The target is a bacterial protein containing an ASCH domain, and the binder is a helical miniprotein of 84 residues. Every structure and binding effect here is a model prediction, so experiments might tell a different story.

Target sequence: MSVAVQPPLHKANVGSSSLKKYVLTLSKNFMSTHPKAGQPTNFFIKVQQGEKIHTIRGNYELWQKRISEINNGKAVLCIREWSGKPYRSAQTELMQLNKVGLQKIEWTPLGWFIDGVESDVRTKKLARNDGLSLEDFAAWFKGGIVMEDKYNMEPMAIIHFTDFRY

Starting binder: MTRKERIKAILKEVIAEVGAEPPEELLDSAADAVLEESGITEEMVRAAAKQTLHDLGNTIGSPEDHQDFIQDFIDTLLEAKEAQ

Structure prediction before any mutation:
């Protein structure tokens, strides 16, 4: 599933064809904070196959601003992964998106809430759509979240690559 | 401690301010990137890391957010070097 934007050919100094790019880098491997550390996630191919249809990232307000710019034609979202060592190799670009969905997700002692609606019964579906088994999904976010139960946890963004919505 | 180990310690300390624990492989890669540059002090590393964390909303909610942090940190550090 990919969306390509082909700007019209212009004269030199054509800043209008130079849209701002927001890079979203997929992790190639489970990280050292996960029980499967070092094993491939296969996120890149799962996105290509329509299995991974979103990603969940921190700082909802930042992504709300970025996605607003993307959906208004002022930017594109570039989904990439590193071709080799992070920050020391070229990135491989899977796709560019000029239309991206956004939903707010929060976890609490009572469970996950999507746009303010409790989603506990949908956790397996949420994990599958993120390209993870339920077990790997639970470990993925538990290992990366350290401000649990402080009553001021920041909302996260579900960044949708497709038109699916919860 | 080696310079690489000191750089990794600084990054880990800054990220810990928001209660997050960076994956070791990302710390290692970030430190290697810093070490390839000349004229970078540990004070510069700390300042760039703090600025980057602030620009990202002082939150790291997903493991993959660490990748974005480190990419932005390197860019911020190099901009600071150019301004010297």

The site on the target takes in a loop bearing Met31 and Ser32, a strand bearing Arg57, the helical residues Trp140 and Phe141, and a loop running through Pro86, Tyr87 and Arg88. Each trial mutates the baseline, meaning the best design so far, and is compared with it.

The first trial changes Asp68 to Glu in the binder's fourth helix, where the aspartate forms a salt bridge with the target's Arg57. Would dropping this mutation mean missing a better predicted binder? No, predicted binding falls sharply, and the baseline stays. The variant has no reliable docked position. Since the charge is unchanged, the salt bridge may depend on aspartate's shorter reach.

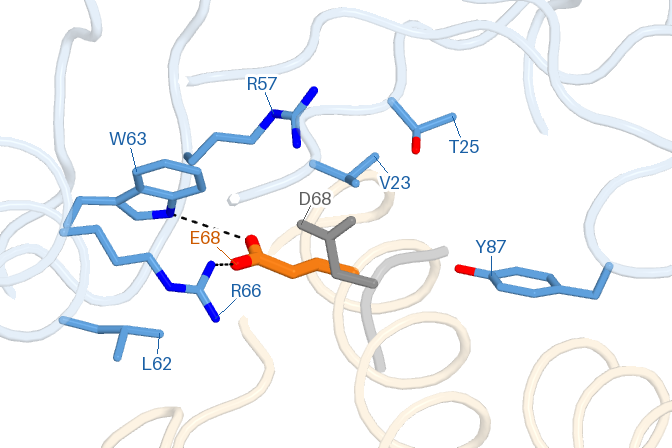
Asp68 to Glu near the target's Arg57, Trp63 and Tyr87, with the old side chain in gray, the new one in orange and target residues in blue. Each close-up shows one of several predicted models, with close polar atoms joined by dashes; the discussion ignores those that don't recur across predictions.

The binder's Leu26, in the second helix, rests on the target's Met31, while its Asp65, in the fourth, hydrogen-bonds to the backbone of the target's Gly58. Should we expect Leu26 to Ala with Asp65 to Glu to boost binding? No, a decline is predicted, so neither is kept. Glu65 retains the hydrogen bond and leans on the target's Arg57, but Ala26 makes no lasting contact. Lost hydrophobic packing is a plausible cause, though the two effects can't be separated.

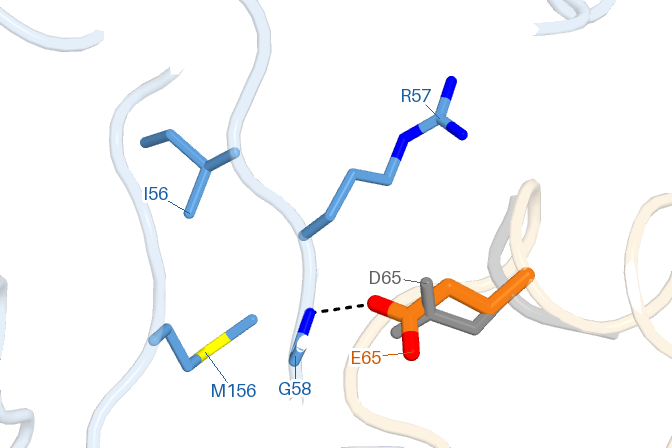
Asp65 to Glu beside the target's Ile56, Arg57, Gly58 and Met156.

In the binder's first helix, Ile15 has no regular contact with the target, and in its fourth, Ile70 only grazes the target's Tyr87. Would Ile15 to Leu with Ile70 to Leu be a step backward? No, it is a predicted step forward, and both join the baseline. Leu15 stays off the interface, while Leu70 settles against Tyr87. The binder's Ala30 also reaches that ring, and its Asp32 gains a salt bridge to the target's Arg88. Leucine's shape may suit the ring better, but neither mutation is tested alone.

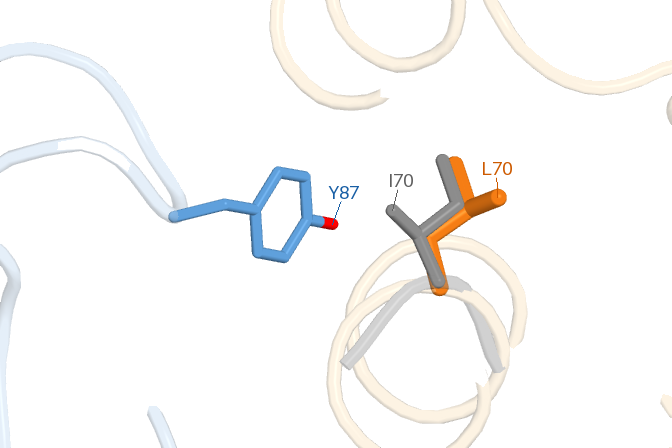
Ile70 to Leu next to the target's Tyr87.

The binder's Gln67, in the fourth helix, touches the target's Thr25 and hydrogen-bonds to its backbone, while its own backbone bonds to the target's Tyr87. Is predicted binding up, down or flat after Gln67 to Met? Up, and the mutation is carried forward. Met67 gives up the bond to Thr25, keeps the one to Tyr87, and lies against Thr25, Ser27 and Tyr87. Flexible, nonpolar packing seems to be worth more here than the lost hydrogen bond.

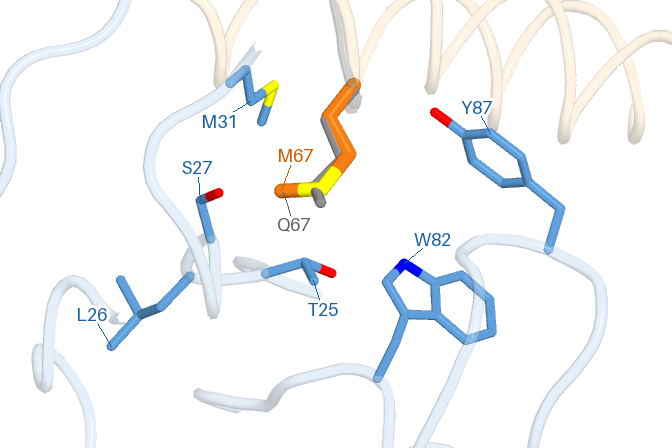
Gln67 to Met among the target's Thr25, Ser27, Trp82 and Tyr87.

Ser62, in the binder loop leading into the fourth helix, sits against the target's Phe141. Suppose a colleague thinks Ser62 to Thr weakens predicted binding: is that true? No, it is comparable, and the baseline stands. Thr62 touches the target's Trp140 as well as Phe141, so the extra methyl group apparently fits without adding much.

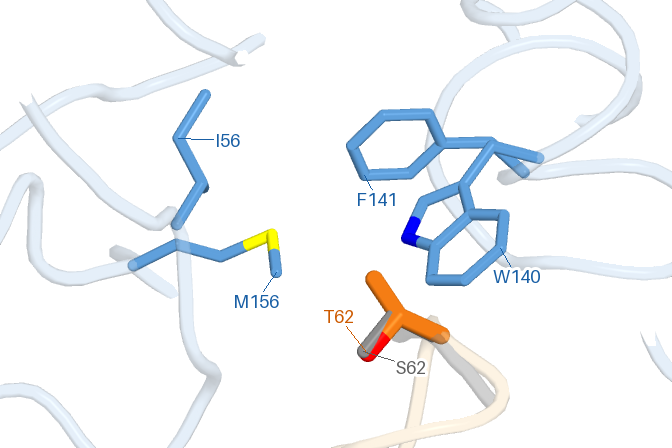
Ser62 to Thr near the target's Trp140 and Phe141.

In the binder's second helix, Ser29 hydrogen-bonds to the backbone of the target's Pro86 and touches both it and Tyr87. The binder's Pro63, in the fourth helix, nestles against the target's Met31 and Trp140. Would we miss a better binder by discarding Ser29 to Gln with Pro63 to Gly? No, discard the pair, as modelled binding drops steeply. Gln29 loses the hydrogen bond, Gly63 hardly reaches Met31, and the binder shifts, pulling its Pro23 and Glu24 away from the target's Met31 loop. Either mutation could be responsible, since one lengthens a close-fitting side chain and the other removes a rigid ring.

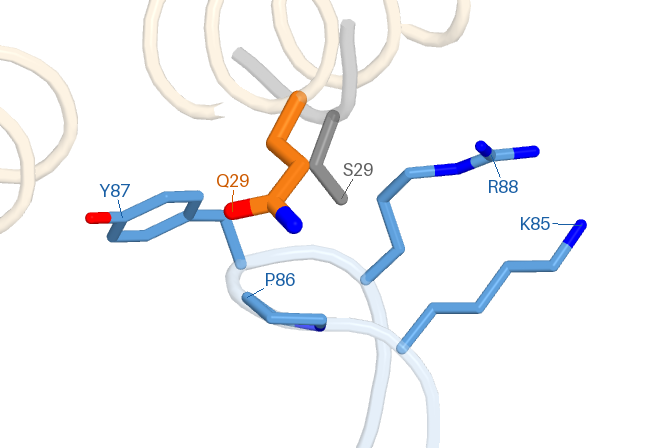
Ser29 to Gln beside the target's Pro86, Tyr87 and Arg88.

Pro23, in the loop before the binder's second helix, lies against the target's Met31 and Thr33. Is Pro23 to Lys likely to boost binding? No, expect a large decline in predicted binding, so proline stays. No dependable complex emerges. A flexible, charged lysine is probably a poor substitute for a compact ring that both covers methionine and stiffens the loop.

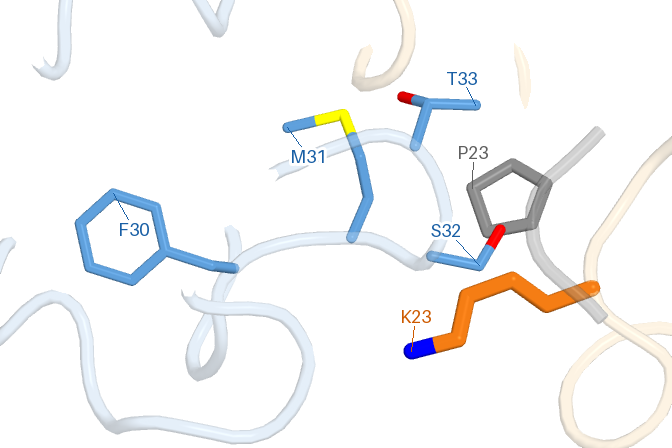
Pro23 to Lys near the target's Met31, Ser32 and Thr33.

Asp55, in the binder's third helix, makes no persistent contact with the target. Would Asp55 to Ala set the design back? No, the prediction is more like standing still, and the mutation is left out. Alanine makes no lasting contact either, which suggests the charge here matters little.

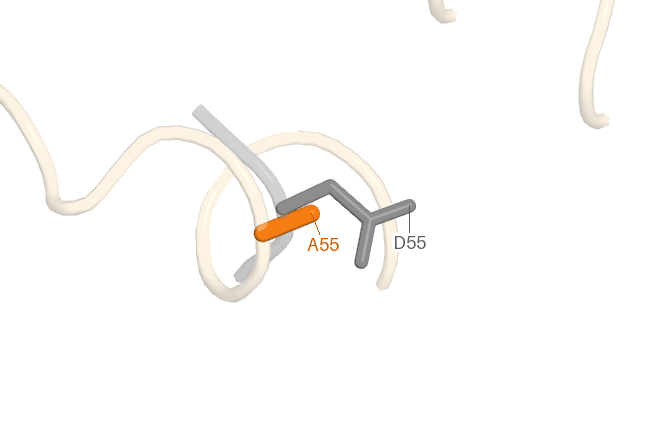
Asp55 to Ala, with no target residue close enough to be drawn.

Ala16, in the binder's first helix, also sits away from the interface. Up, down or flat: where does computed binding go after Ala16 to Gly? Flat, so the baseline is unchanged. Gly16 remains out of contact, although the binder's Met67 trades the target's Tyr87 for Trp82. Glycine tends to loosen helices, but any such cost goes unseen here.

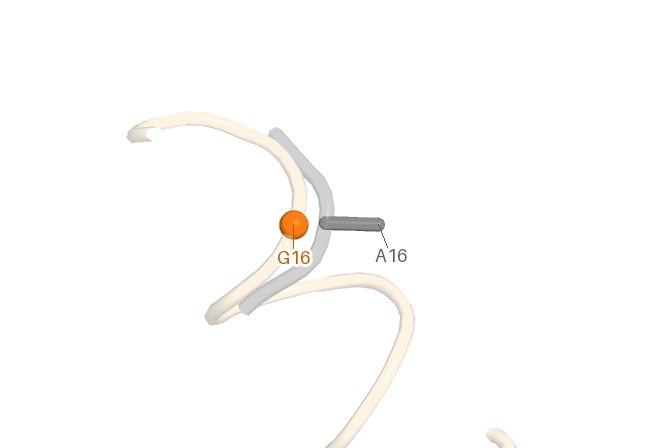
Ala16 to Gly, with no target residue near enough to show.

The binder's Asp32, in the second helix, rests against the target's Arg88 and forms a salt bridge with it. Would a colleague be correct to expect poorer binding from Asp32 to Gly? No, predicted binding is similar, and aspartate is retained. Gly32 only brushes Arg88, while the binder's Ala33 moves in against it. The bridge appears dispensable, perhaps because the binder's Glu36 can also pair with that arginine.

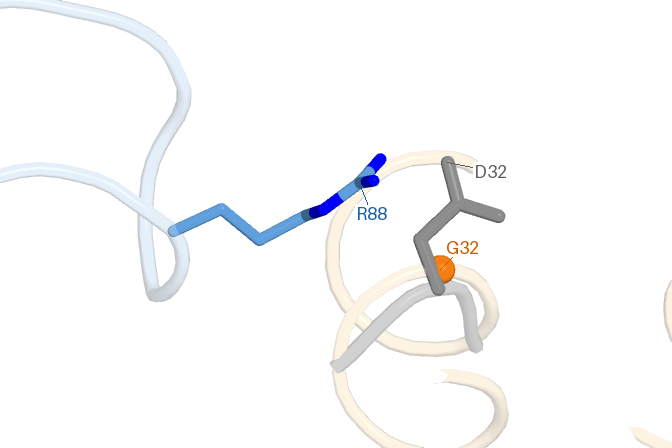
Asp32 to Gly next to the target's Arg88.

Gly61, in the loop before the binder's fourth helix, skims the target's Trp140, Phe141, Gly144 and Met156. If we passed over Gly61 to Ile, would we miss a better binder? Yes, it is predicted to bind better, and it enters the baseline. Ile61 presses against the target's Phe141 and Met153, and the binder's Asn58 picks up the target's Glu154. The branched side chain likely buries a greasy patch that glycine leaves open.

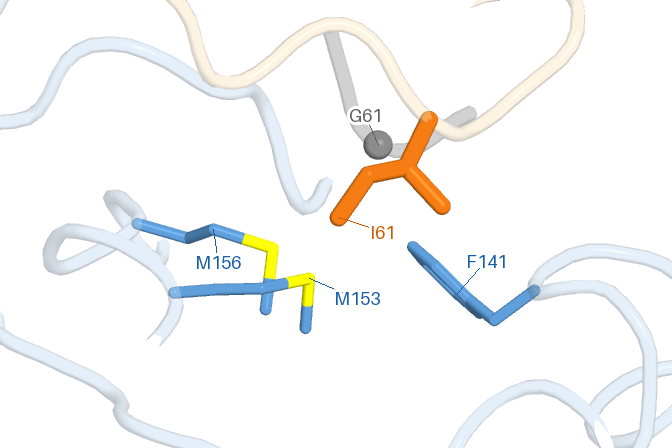
Gly61 to Ile among the target's Phe141, Met153 and Met156.

The binder's Glu25, in the second helix, touches the target's Met31 and Ser32 and hydrogen-bonds to the serine, while its Gln71, in the fourth, lies on the target's Tyr87. Should Glu25 to Asp with Gln71 to Asn raise predicted affinity? No, it declines, and both are set aside. Asp25 preserves those contacts and adds a hydrogen bond from its backbone, but Asn71 only just reaches the target's Trp82 and Tyr87. Shortening position 71 is the likelier problem, though this trial can't isolate it.

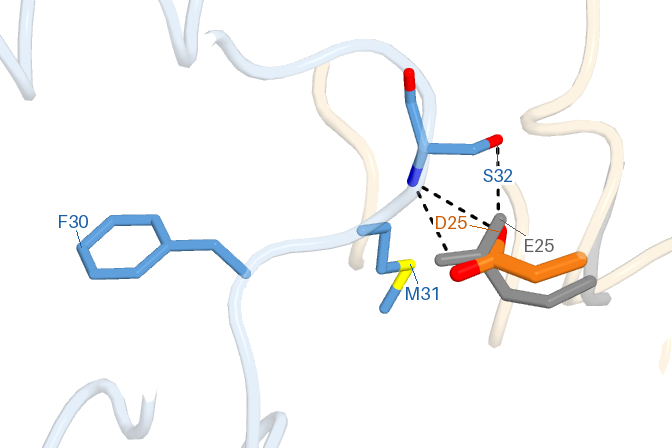
Glu25 to Asp beside the target's Phe30, Met31 and Ser32.

The binder's Leu70 sits on the target's Tyr87. Would Leu70 to Glu be a step backward? Yes, modelled binding worsens, so leucine remains. Glu70 still touches the ring, but the binder's Met67 loses its packing there. A carboxylate is probably a poor partner for this largely nonpolar surface.

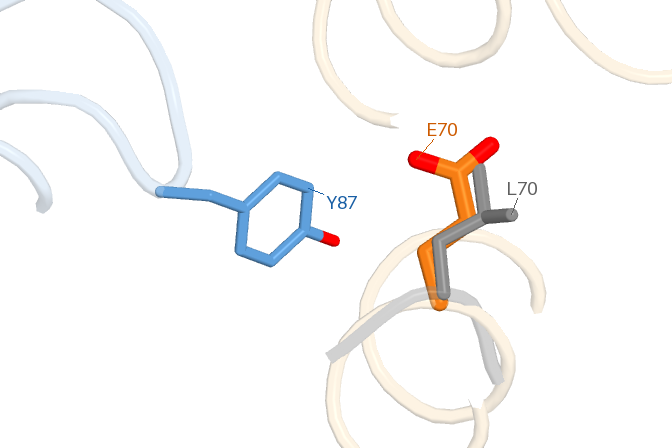
Leu70 to Glu next to the target's Tyr87.

Another trial replaces the same leucine, which covers the target's Tyr87. Is predicted binding up, down or flat after Leu70 to Phe? Flat, and the baseline keeps leucine. Phe70 also lies against Tyr87. Together with the glutamate result, this suggests the position prefers a nonpolar side chain but gains nothing from a larger, aromatic one.

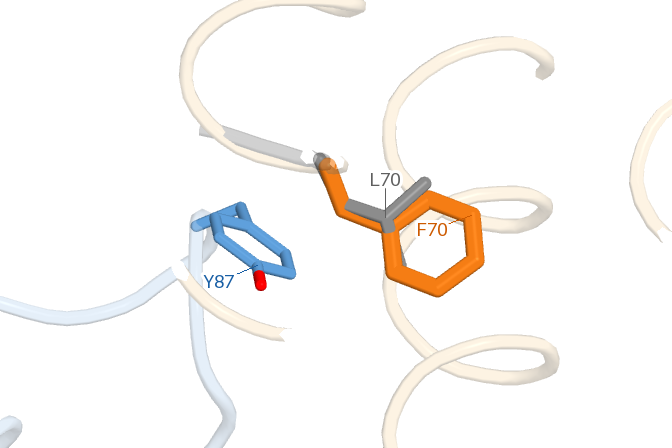
Leu70 to Phe next to the target's Tyr87.

In the current baseline, the binder's Ser62 touches the target's Trp140 and Phe141. Is it true, as a colleague might suspect, that Ser62 to Asp binds more poorly? Yes, the prediction agrees, and serine stays. Asp62 adds a hydrogen bond to Trp140, but the binder's Ile61 comes off Phe141. Since neutral threonine is tolerated, the likely cost is placing a charge against aromatic rings.

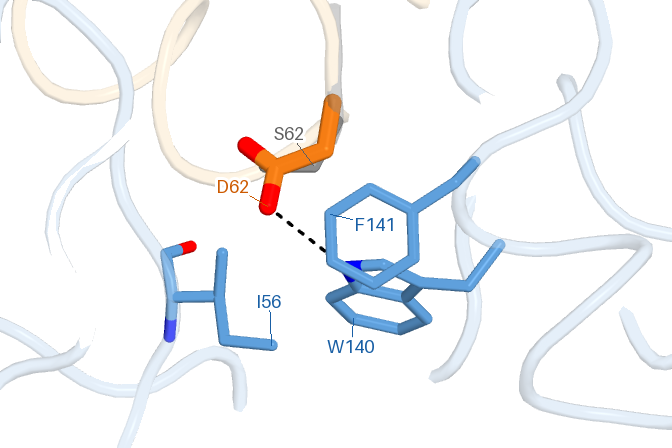
Ser62 to Asp near the target's Ile56, Trp140 and Phe141.

In the binder's fourth helix, Glu64 forms a salt bridge with the target's Arg57, hydrogen-bonds to Thr55 and the backbone of Ser27, and touches Leu26 and Trp140. Farther along, the binder's Ile74 rests on the target's Tyr87. Would dropping Glu64 to Lys with Ile74 to Leu cost us a better binder? No, predicted binding is far worse, and neither is kept. The variant finds no trustworthy docked position. Charge reversal beside Arg57 is the natural suspect, although a contribution from Leu74 can't be excluded.

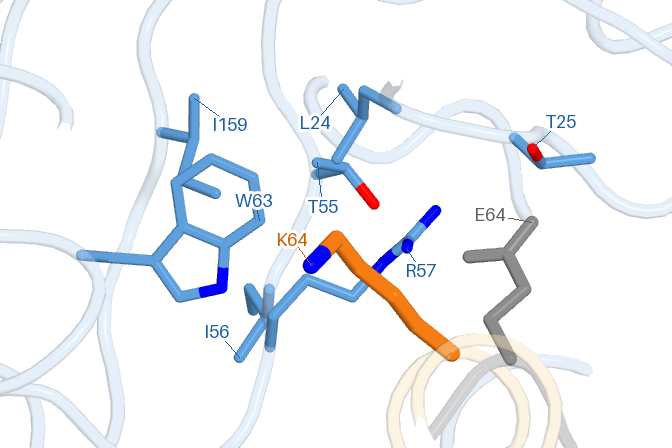
Glu64 to Lys, laid onto the earlier design's pose, near the target's Thr25, Thr55 and Arg57.

The best design carries Ile15 to Leu, Gly61 to Ile, Gln67 to Met and Ile70 to Leu. It is predicted to bind far better than the start, with a confidently modelled interface.

Final binder: MTRKERIKAILKEVLAEVGAEPPEELLDSAADAVLEESGITEEMVRAAAKQTLHDLGNTIISPEDHMDFLQDFIDTLLEAKEAQ

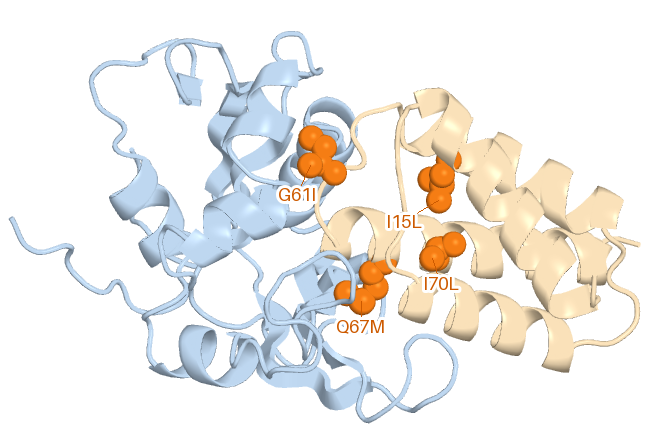
The whole final complex, with the target in pale blue, the binder in pale orange and side chains that differ from the start as orange spheres.

For this target, the predictions favor an acidic anchor surrounded by nonpolar packing. The target's Arg57 pairs with the binder's Glu64 and Asp68, and even glutamate is a poor replacement at 68. The target's Phe141 and Met153 suit isoleucine at binder position 61, with neutral serine or threonine at 62. The target's Tyr87 suits methionine at 67 and leucine or phenylalanine at 70, while its Met31 calls for proline at 23.

The binder's Leu26, Ser29, Pro63 and Gln71 also look worth keeping, though each is changed only as part of a pair. Positions 16, 32 and 55 tolerate smaller side chains. The predictions argue against negative charge at 62 or 70, lysine at 23 and, probably, positive charge at 64.